Reading an antibody interface against an SB domain-containing protein, trial by trial

The target is an SB domain-containing protein from Pentapetalae, and the chain shown may be one domain of it: MLSEQIGEVANAIKKMSQNQLDVAELYKEVMEIEGFDEATLAHAFDYLVDKERVAKAFIVKSVKLKKLWLEDFLNRRESGY
The binder is an antibody Fv, a heavy and a light variable domain, and the starting design is: VH: QVQLVQSGAEVKKPGSSVKVSCKASGGTRDYYDISWVRQAPGQGLEWMGWISILSGKNNYAQKFQGRVIITADESSNTAYMELNSLKSEDTAVYYCAKSYWYYDSSSGYYYFTPFDIWGQGTMVTVSS VL: DIVLTQTPLSLPVSLGDQASISCRSSQSLLRSNGNTYLHWYLQKPGQSPKLLIYKVSNRFSGVPDRFSGSGSGTDFTLKISRVEAEDLGVYFCSQLGQKRATTFGAGTKLELK

Co-folded model of the target and the binder:
Amino acid sequence: MLSEQIGEVANAIKKMSQNQLDVAELYKEVMEIEGFDEATLAHAFDYLVDKERVAKAFIVKSVKLKKLWLEDFLNRRESGY
Amino acid sequence: QVQLVQSGAEVKKPGSSVKVSCKASGGTRDYYDISWVRQAPGQGLEWMGWISILSGKNNYAQKFQGRVIITADESSNTAYMELNSLKSEDTAVYYCAKSYWYYDSSSGYYYFTPFDIWGQGTMVTVSS
Amino acid sequence: DIVLTQTPLSLPVSLGDQASISCRSSQSLLRSNGNTYLHWYLQKPGQSPKLLIYKVSNRFSGVPDRFSGSGSGTDFTLKISRVEAEDLGVYFCSQLGQKRATTFGAGTKLELK
Repeated sequence: MLSEQIGEVANAIKKMSQNQLDVAELYKEVMEIEGFDEATLAHAFDYLVDKERVAKAFIVKSVKLKKLWLEDFLNRRESGY
Repeated sequence: QVQLVQSGAEVKKPGSSVKVSCKASGGTRDYYDISWVRQAPGQGLEWMGWISILSGKNNYAQKFQGRVIITADESSNTAYMELNSLKSEDTAVYYCAKSYWYYDSSSGYYYFTPFDIWGQGTMVTVSS
Repeated sequence: DIVLTQTPLSLPVSLGDQASISCRSSQSLLRSNGNTYLHWYLQKPGQSPKLLIYKVSNRFSGVPDRFSGSGSGTDFTLKISRVEAEDLGVYFCSQLGQKRATTFGAGTKLELK
């Protein structure tokens, strides 16, 4: 009874850990994107790490969709007038 | 280094359309913009509009709104400018020019570059 | 729309002269981020324009140090300390506005006397 309950808790913790944002994976996925400068990618990473749901969606995007997200991210933050 | 190569010269009649191409090659960036700028003989430079090669988002100068169509084909890294309802005053050299934008971490702002690379130009002559 | 007014429209020089070209904007080009997106291009006869100076005073790669840009707000100047034959052509100022719209000055033709 008690050992079974401990096993169930351990499995739940493992599932929670598996569903948490992996910051190292996010960093790798962002910084490996070609066609953008390093400062841009670093800034996007800082934004994404603070927005867990957005970051999780970003990680599963194709390379093309990641790039389109980055372009939109930059467009929303363009320093115009 | 990126190079922009444009399609050849064209001779057109009034009322027709022209479509000029601009192929980018030799660079590693794929998020840059192409602007179209024209120059009538003996005249200055006139900006027509821009397009993102990556997304196809664009904007046109008010003067050309309704007559110009700027498109891109990301797979061939080529932008196109189509000008409709041609008039003799549309006789000009049509240039494409490249720009992009970046985050400047020292200032905390995004910047958009000037036109650092230009195509060779395409002469379009509109005559009856 | 922002209007850029260049003076003079024609600037006759002898080789070795100092040249000065003015660009005046109808409204301030200073953005809230502290930058001014005022650029200078040179178009030599039969060639495409080439970037010379960006953001008022920064020389583009490969541009000789005899070229310098200055100014703020609405008034900008391009100077050439000693004109060489390769500097002849038409100089355009430009500005970047909202929605990435670009405006050009009418140009200044630098030519031999």

Residues are numbered straight along each chain, not by an antibody numbering scheme. The site combines helical residues (A39, T40, H43, K64, K67, L68, E71, F73, L74, N75, R77) with loop residues (G35, F36, D37) and the tail E78, S79, G80, Y81. It is a mixed surface, with greasy patches between positive and negative charges. In the starting model, heavy CDR-H1 and CDR-H2 lie over G35, F36 and the K64 to E71 stretch, CDR-H3 reaches H43, L74 and S79, and the light chain meets N75 and Y81.

Nothing here is measured in a laboratory: the structures are modelled, and each effect is called from a computed judgement of the interface. Every trial starts from the best design so far and is compared with it.

Q: Trial 1 makes one edit in CDR-H1, heavy D30S. Does this variant represent a predicted improvement in binding to the target?
A: No; predicted binding is neither better nor worse, and the best design so far stays as it is. Heavy D30 pairs its negative charge with the target's K67. The shorter, neutral S30 only grazes E34, G35 and K67. Perhaps this salt bridge adds little because water competes for both charges.

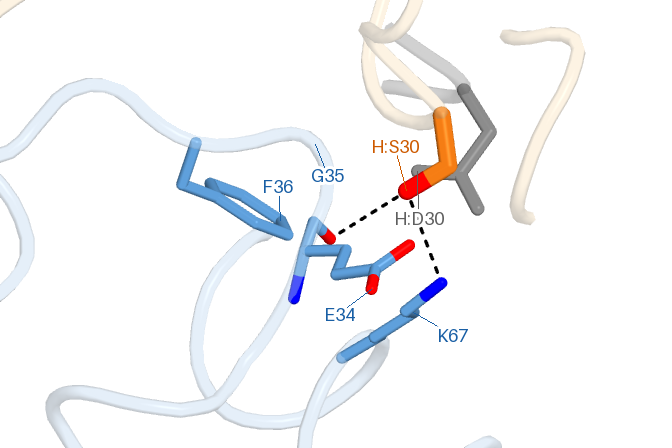
Close-up of heavy D30S near target residues E34, G35, F36 and K67, with the old side chain gray, the new one orange and the target blue. Throughout, dashed lines are the polar contacts of just the one model drawn; some don't hold up in repeat predictions, and the text doesn't count them.

Q: Trial 2 pairs two CDR-H3 edits, heavy Y103S and heavy Y109F. What is your best estimate: do they strengthen, weaken or preserve binding?
A: They preserve it, by this estimate, and neither edit is kept. Heavy Y103 lies against the target's H43 and makes a backbone H-bond to T40; S103 keeps only light contact there. Heavy Y109 rests on S79, while F109 has no steady contact. The contacts shrink without a predicted cost, and they don't explain why.

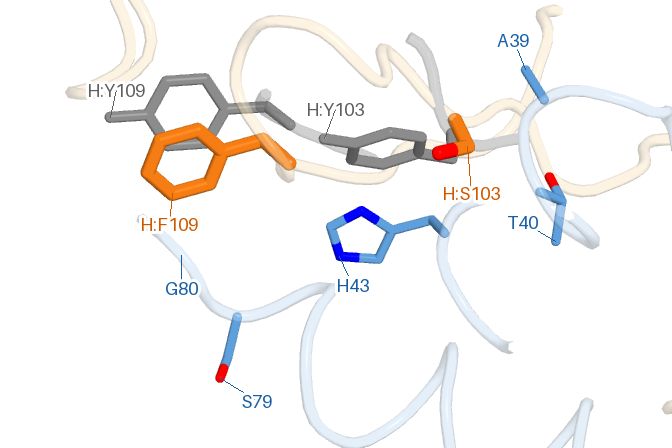
Close-up of heavy Y103S and heavy Y109F near target residues A39, T40, H43, S79 and G80.

Q: Trial 3 joins four edits: heavy Y32H in CDR-H1, heavy Y100K in CDR-H3, light Y37F in CDR-L1 and light Q98K in CDR-L3. Does the variant show enhanced predicted affinity over the best design so far?
A: Yes, enhanced, and all four edits are carried forward. Only light position 98 touches the target, and K98 rests on Y81 just as Q98 does. The other three have no steady contact before or after. Backbone H-bonds appear from heavy R29 to G35 and from heavy Y110 to S79, so a small shift in pose may contribute, but no single edit can take the credit.

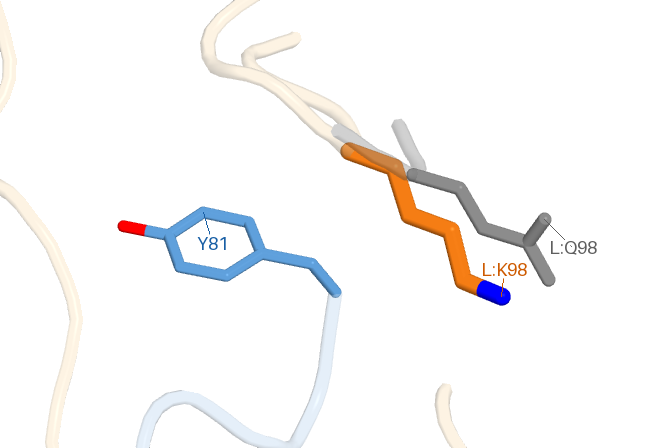
Close-up of light Q98K near target residue Y81.

Q: Trial 4 makes one edit in CDR-H1. True or false: heavy D33L would boost the binder's predicted affinity for the target?
A: True, predicted affinity goes up, and L33 is carried forward. Heavy D33 sits close to the target's E71, negative facing negative. L33 makes no steady contact of its own, so the likely benefit is the removal of that repulsion. Light R100 also comes to rest on E78.

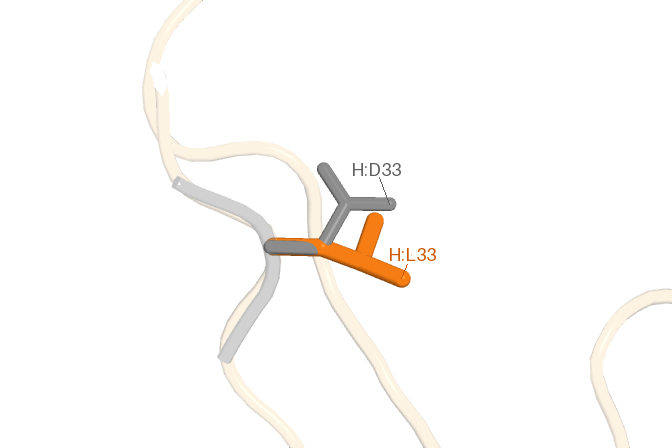
Close-up of heavy D33L, where no target residue is close enough to be drawn.

Q: Trial 5 combines heavy Y31L in CDR-H1 with heavy W101V in CDR-H3. Is this a predicted improvement in binding?
A: No; the prediction is level, and both edits are dropped. Heavy Y31 lies on the target's G35 and F36; L31 gives up that packing but keeps the backbone H-bond with G35. Heavy W101 covers L74, N75 and E78, while the smaller V101 covers only L74. The lost packing seems to matter little, or one edit offsets the other.

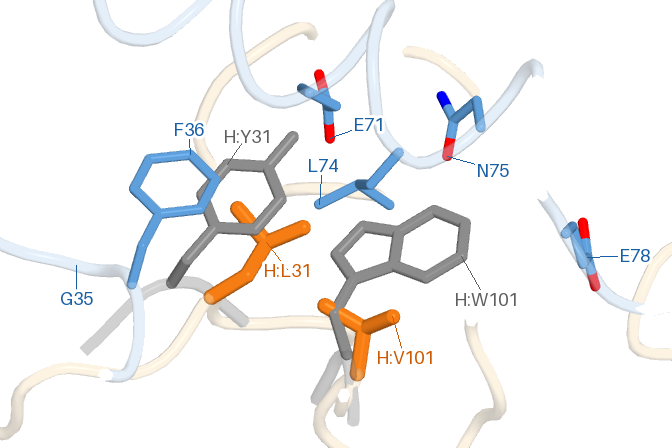
Close-up of heavy Y31L and heavy W101V near target residues G35, F36, E71, L74, N75 and E78.

Q: Trial 6 combines heavy W101P in CDR-H3 with light N33D in CDR-L1. Would you estimate that the pair strengthens, weakens or preserves binding?
A: It strengthens binding, by this estimate, and by a large margin; both edits are carried forward. Heavy P101 keeps contact with the target's L74 but leaves N75 and E78. Light N33 only brushes S79, whereas D33 makes an H-bond to it. That new polar contact may help, and so may a stiffer loop at the proline, but the two edits are never separated.

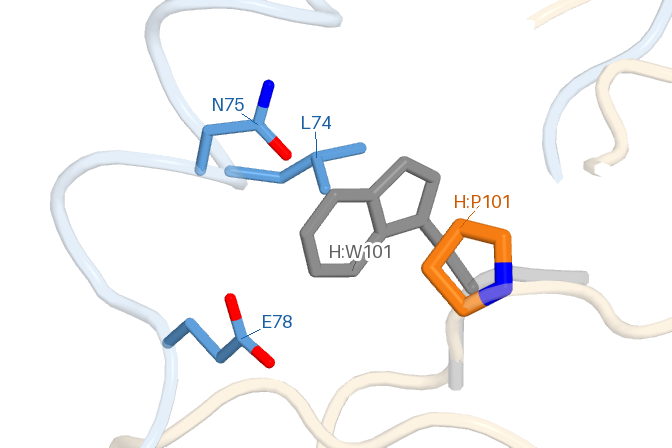
Close-up of heavy W101P near target residues L74, N75 and E78.

Q: Trial 7 joins heavy S55P in CDR-H2 and heavy Y102L in CDR-H3. Does the variant show enhanced predicted affinity over the best design so far?
A: No, it is strongly diminished, and neither edit is kept. Heavy S55 makes an H-bond to the target's E71; P55 touches E71 and L68 but has no hydroxyl with which to replace that bond. Heavy Y102 has only a slight contact with D37, and L102 has none. The salt bridge between heavy E74 and K64 also disappears, so the damage spreads beyond the edited positions.

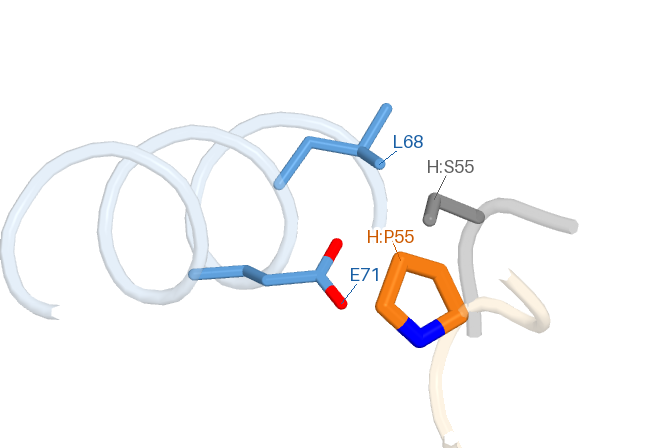
Close-up of heavy S55P near target residues L68 and E71.

Q: Trial 8 makes four edits: heavy Y109R in CDR-H3, light D33K in CDR-L1, and light K98R and R100F in CDR-L3. True or false: together they would boost predicted affinity?
A: False; predicted affinity goes down, and by a lot, so the best design so far is unchanged. Heavy R109 still rests on the target's S79, and light R98 still rests on Y81. Light K33 loses the H-bond to S79. Light F100 stays against E78 but, being uncharged, cannot keep R100's salt bridge with it, and the H-bond to N75 goes too. The losses at 33 and 100 are the likelier causes, though this trial cannot rank them.

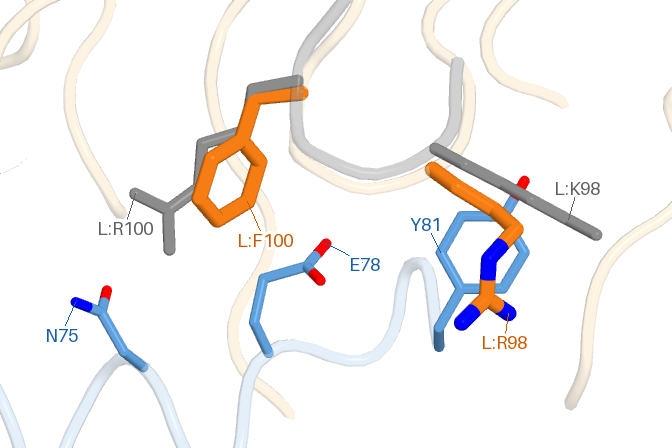
Close-up of light R100F and light K98R near target residues N75, E78 and Y81.

Q: Trial 9 makes a single edit in CDR-L1, light R31Q. Is it a predicted improvement in binding?
A: No; it comes out level, and R31 stays. Light R31 lies against the target's Y81, while the neutral Q31 has only slight contact with S79. Since R31 has no charged partner in the model, losing its charge may cost little.

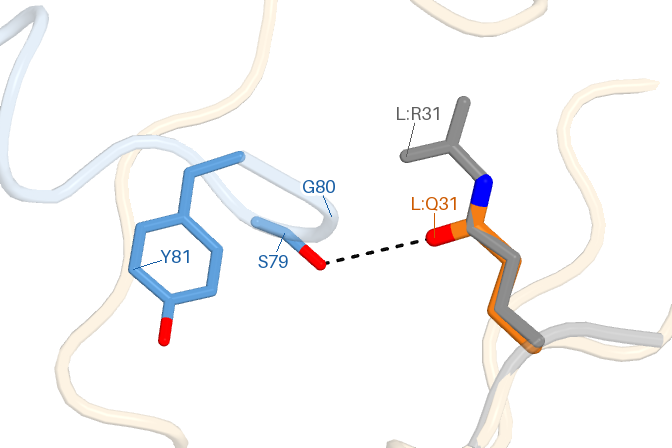
Close-up of light R31Q near target residues S79, G80 and Y81.

Q: Trial 10 joins heavy L54F in CDR-H2 and heavy Y110F in CDR-H3. What is your best estimate of their effect on binding?
A: They weaken it, by this estimate, and both are dropped. Heavy L54 nestles among the target's K64, K67 and L68; the bulkier F54 sits on F36 instead. Heavy F110 keeps Y110's packing and backbone H-bonds but, without the hydroxyl, loses the H-bond to H43. Either change could account for the drop.

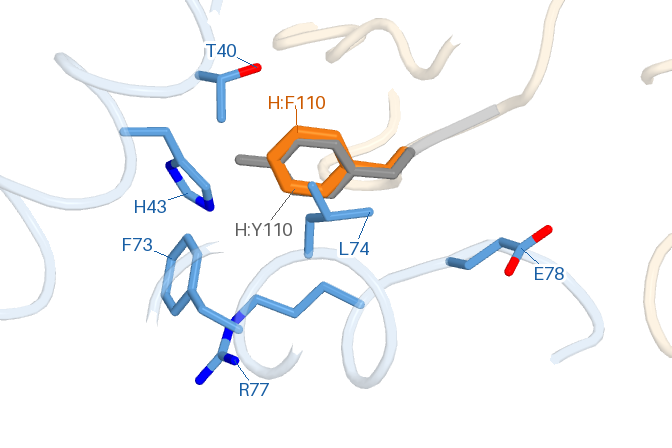
Close-up of heavy Y110F near target residues T40, H43, F73, L74, R77 and E78.

Q: Trial 11 makes four edits: heavy D30Q in CDR-H1, heavy S52A in CDR-H2, heavy Y110I in CDR-H3 and light K98F in CDR-L3. Does this variant show enhanced predicted affinity?
A: No, it is greatly diminished, and nothing is carried forward. Heavy A52 cannot make S52's H-bond to the target's E71. Heavy I110 keeps L74 and R77 but loses T40, H43 and F73. Heavy Q30 has little contact with G35, and light F98 still rests on Y81. The lost polar and aromatic contacts fit the fall, with the blame shared.

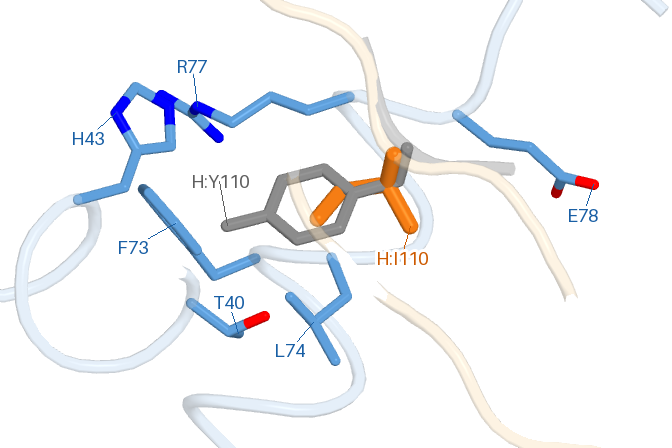
Close-up of heavy Y110I near target residues T40, H43, F73, L74, R77 and E78.

Q: Trial 12 tests one CDR-L3 edit alone. True or false: light R100F would boost predicted affinity?
A: False; predicted affinity drops sharply, and R100 stays. Light R100 has a salt bridge with the target's E78 and an H-bond to N75. F100 keeps only packing on E78. With no other edit present, the result points to the arginine itself: a neutral ring cannot balance E78's negative charge.

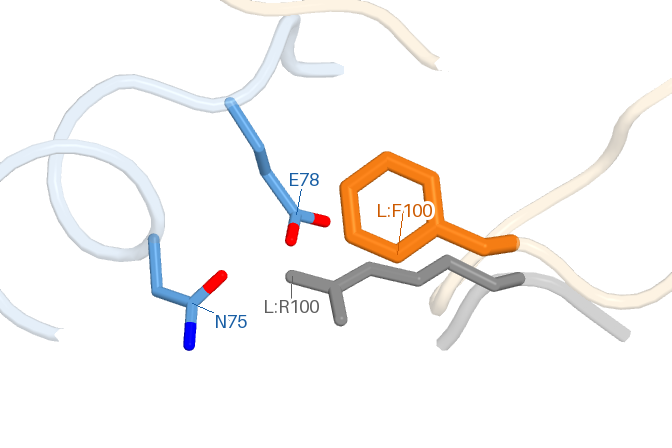
Close-up of light R100F near target residues N75 and E78.

Q: Trial 13 pairs light S32V in CDR-L1 with light R100N in CDR-L3. Is it a predicted improvement in binding?
A: No, a large regression, and neither edit is kept. Light N100 makes an H-bond to the target's E78 but has no charge for a salt bridge, and contact with N75 is lost. Light 32 is marginal either way, grazing Y81 as serine and G80 as valine. Polarity without charge appears insufficient at 100.

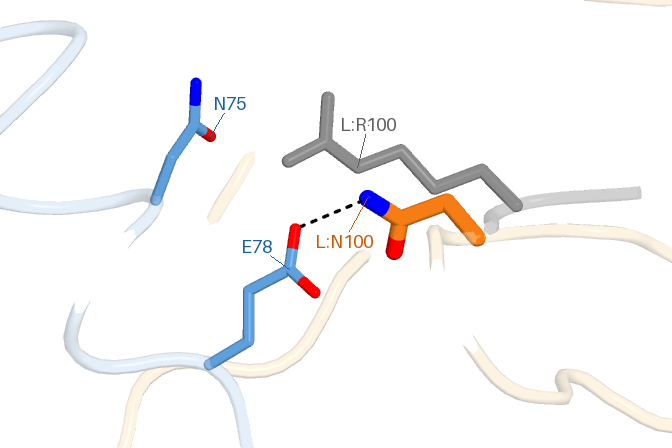
Close-up of light R100N near target residues N75 and E78.

Q: Trial 14 makes four edits: heavy Y31F in CDR-H1, heavy Y110Q and F112R in CDR-H3, and light D33T in CDR-L1. Do they strengthen, weaken or preserve binding, by your estimate?
A: They weaken it severely, by this estimate, and all are dropped. Heavy R112 gains a salt bridge with the target's E78 and an H-bond to N75. Against that, F31 loses Y31's H-bond to E71, Q110 loses contact with H43, and light T33 loses the H-bond to S79. The new charge pair evidently does not make up for the rest.

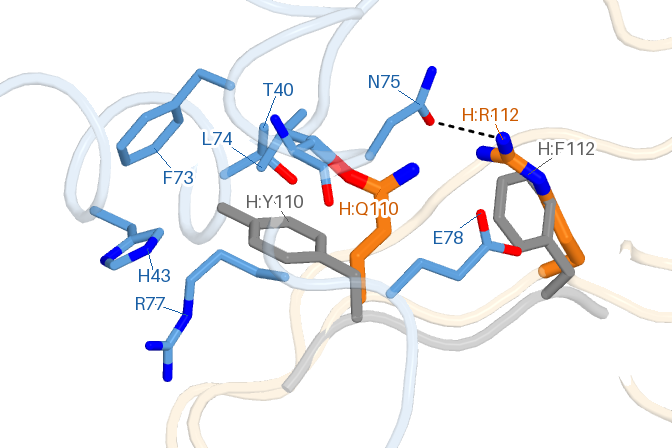
Close-up of heavy Y110Q and heavy F112R near target residues T40, H43, F73, L74, N75, R77 and E78.

Q: Trial 15 makes four edits: heavy S52Y and L54W in CDR-H2, heavy F112K in CDR-H3 and light K98L in CDR-L3. Does the variant show enhanced predicted affinity?
A: No, far lower, and the best design so far stands. Heavy Y52 swaps the H-bond to the target's E71 for one to N75. Heavy W54 reaches F36 but leaves K64 and L68. Heavy K112 gains a salt bridge with E78, while light L98 loses Y81. Large side chains may fit poorly in CDR-H2, though the edits are not separated.

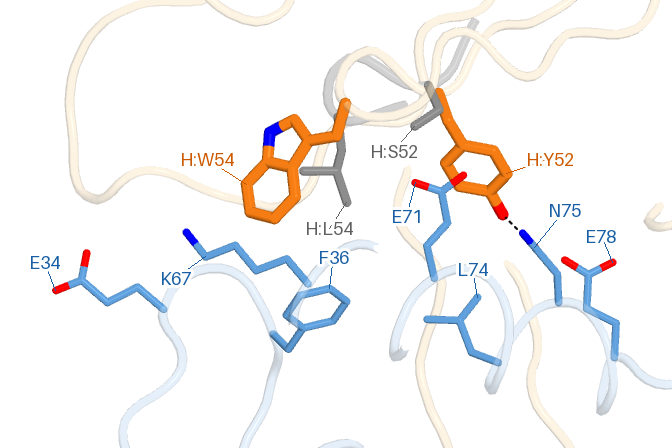
Close-up of heavy L54W and heavy S52Y near target residues E34, F36, K67, E71, L74, N75 and E78.

Q: Trial 16 makes four edits: heavy S52T and S55M in CDR-H2, heavy Y111F in CDR-H3 and light R100G in CDR-L3. True or false: they would boost predicted affinity?
A: False; predicted affinity falls steeply, and none is kept. The model finds no placement reliable enough to read new contacts from. Before the edits, heavy S52 and S55 each have an H-bond to the target's E71, heavy Y111 rests on S79, and light R100 pairs with E78. Glycine has no side chain to replace that arginine, which may be a large part of the loss.

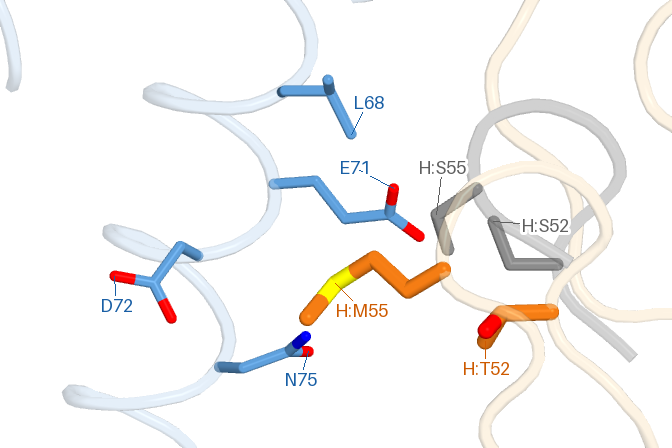
Close-up of heavy S55M and heavy S52T near target residues L68, E71, D72 and N75.

Q: Trial 17 makes four edits: heavy S52R and L54I in CDR-H2, light R31T in CDR-L1 and light G97K in CDR-L3. Is it a predicted improvement in binding?
A: No, a large regression, and none is carried forward. Heavy R52 forms a salt bridge with the target's E71, and light K97 gains packing on Y81, where T31 also rests. Heavy I54 loses K64 and L68. The visible gains don't explain so large a fall; the lost CDR-H2 packing may be part of it.

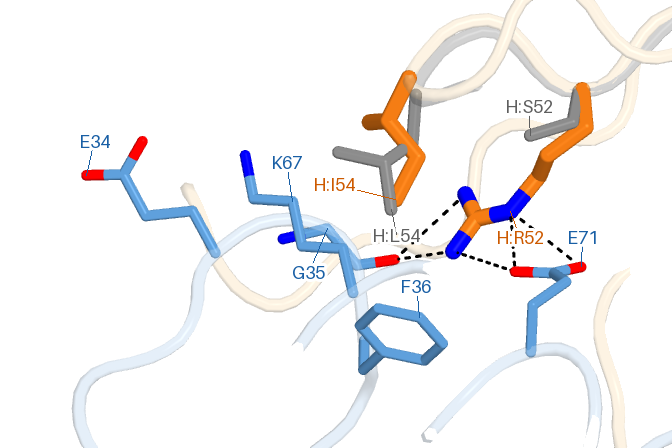
Close-up of heavy L54I and heavy S52R near target residues E34, G35, F36, K67 and E71, with the old binder laid onto the new pose.

The overall best is therefore the design reached in trial 6, predicted to be far better than the start. It carries heavy Y32H, D33L, Y100K and W101P, and light N33D, Y37F and Q98K: VH: QVQLVQSGAEVKKPGSSVKVSCKASGGTRDYHLISWVRQAPGQGLEWMGWISILSGKNNYAQKFQGRVIITADESSNTAYMELNSLKSEDTAVYYCAKSKPYYDSSSGYYYFTPFDIWGQGTMVTVSS VL: DIVLTQTPLSLPVSLGDQASISCRSSQSLLRSDGNTFLHWYLQKPGQSPKLLIYKVSNRFSGVPDRFSGSGSGTDFTLKISRVEAEDLGVYFCSQLGKKRATTFGAGTKLELK

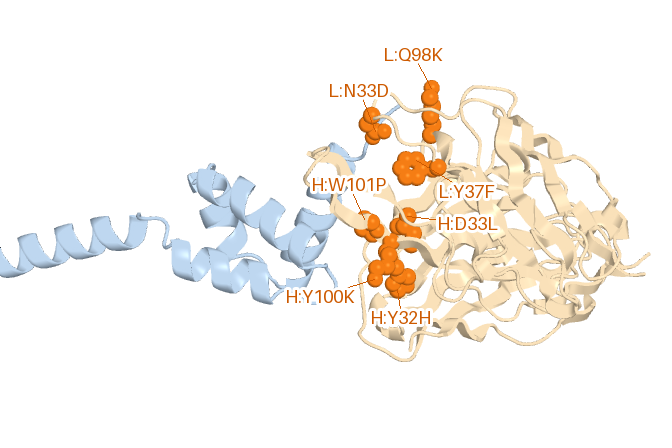
The whole final complex, with the target pale blue, the binder pale orange and the side chains that differ from the start shown as orange spheres.

So what does this target want from a binder? The clearest answer is a positive charge at light 100, facing E78 and N75. The predictions favor arginine there, and phenylalanine fails even on its own. They also favor keeping negative charge away from E71 at heavy 33, where leucine helps as a lone edit.

Other lessons rest on edits made together, so they are weaker. At heavy 52 and 55, small serines that make H-bonds to E71 look worth keeping. At heavy 54, leucine suits the K64, K67 and L68 patch; phenylalanine, tryptophan and isoleucine all appear in losing sets. At heavy 110, tyrosine offers both a ring and a hydroxyl near H43. Light D33, with its H-bond to S79, and heavy P101 arrive together in a large gain.

Heavy 30 and light 31 look more tolerant, since D30S in the starting design and R31Q later each leave the prediction level. The predictions advise against giving up the charge at light 100, or crowding CDR-H2 in pursuit of one new contact. New salt bridges at heavy 52 and 112 do not rescue the sets that contain them.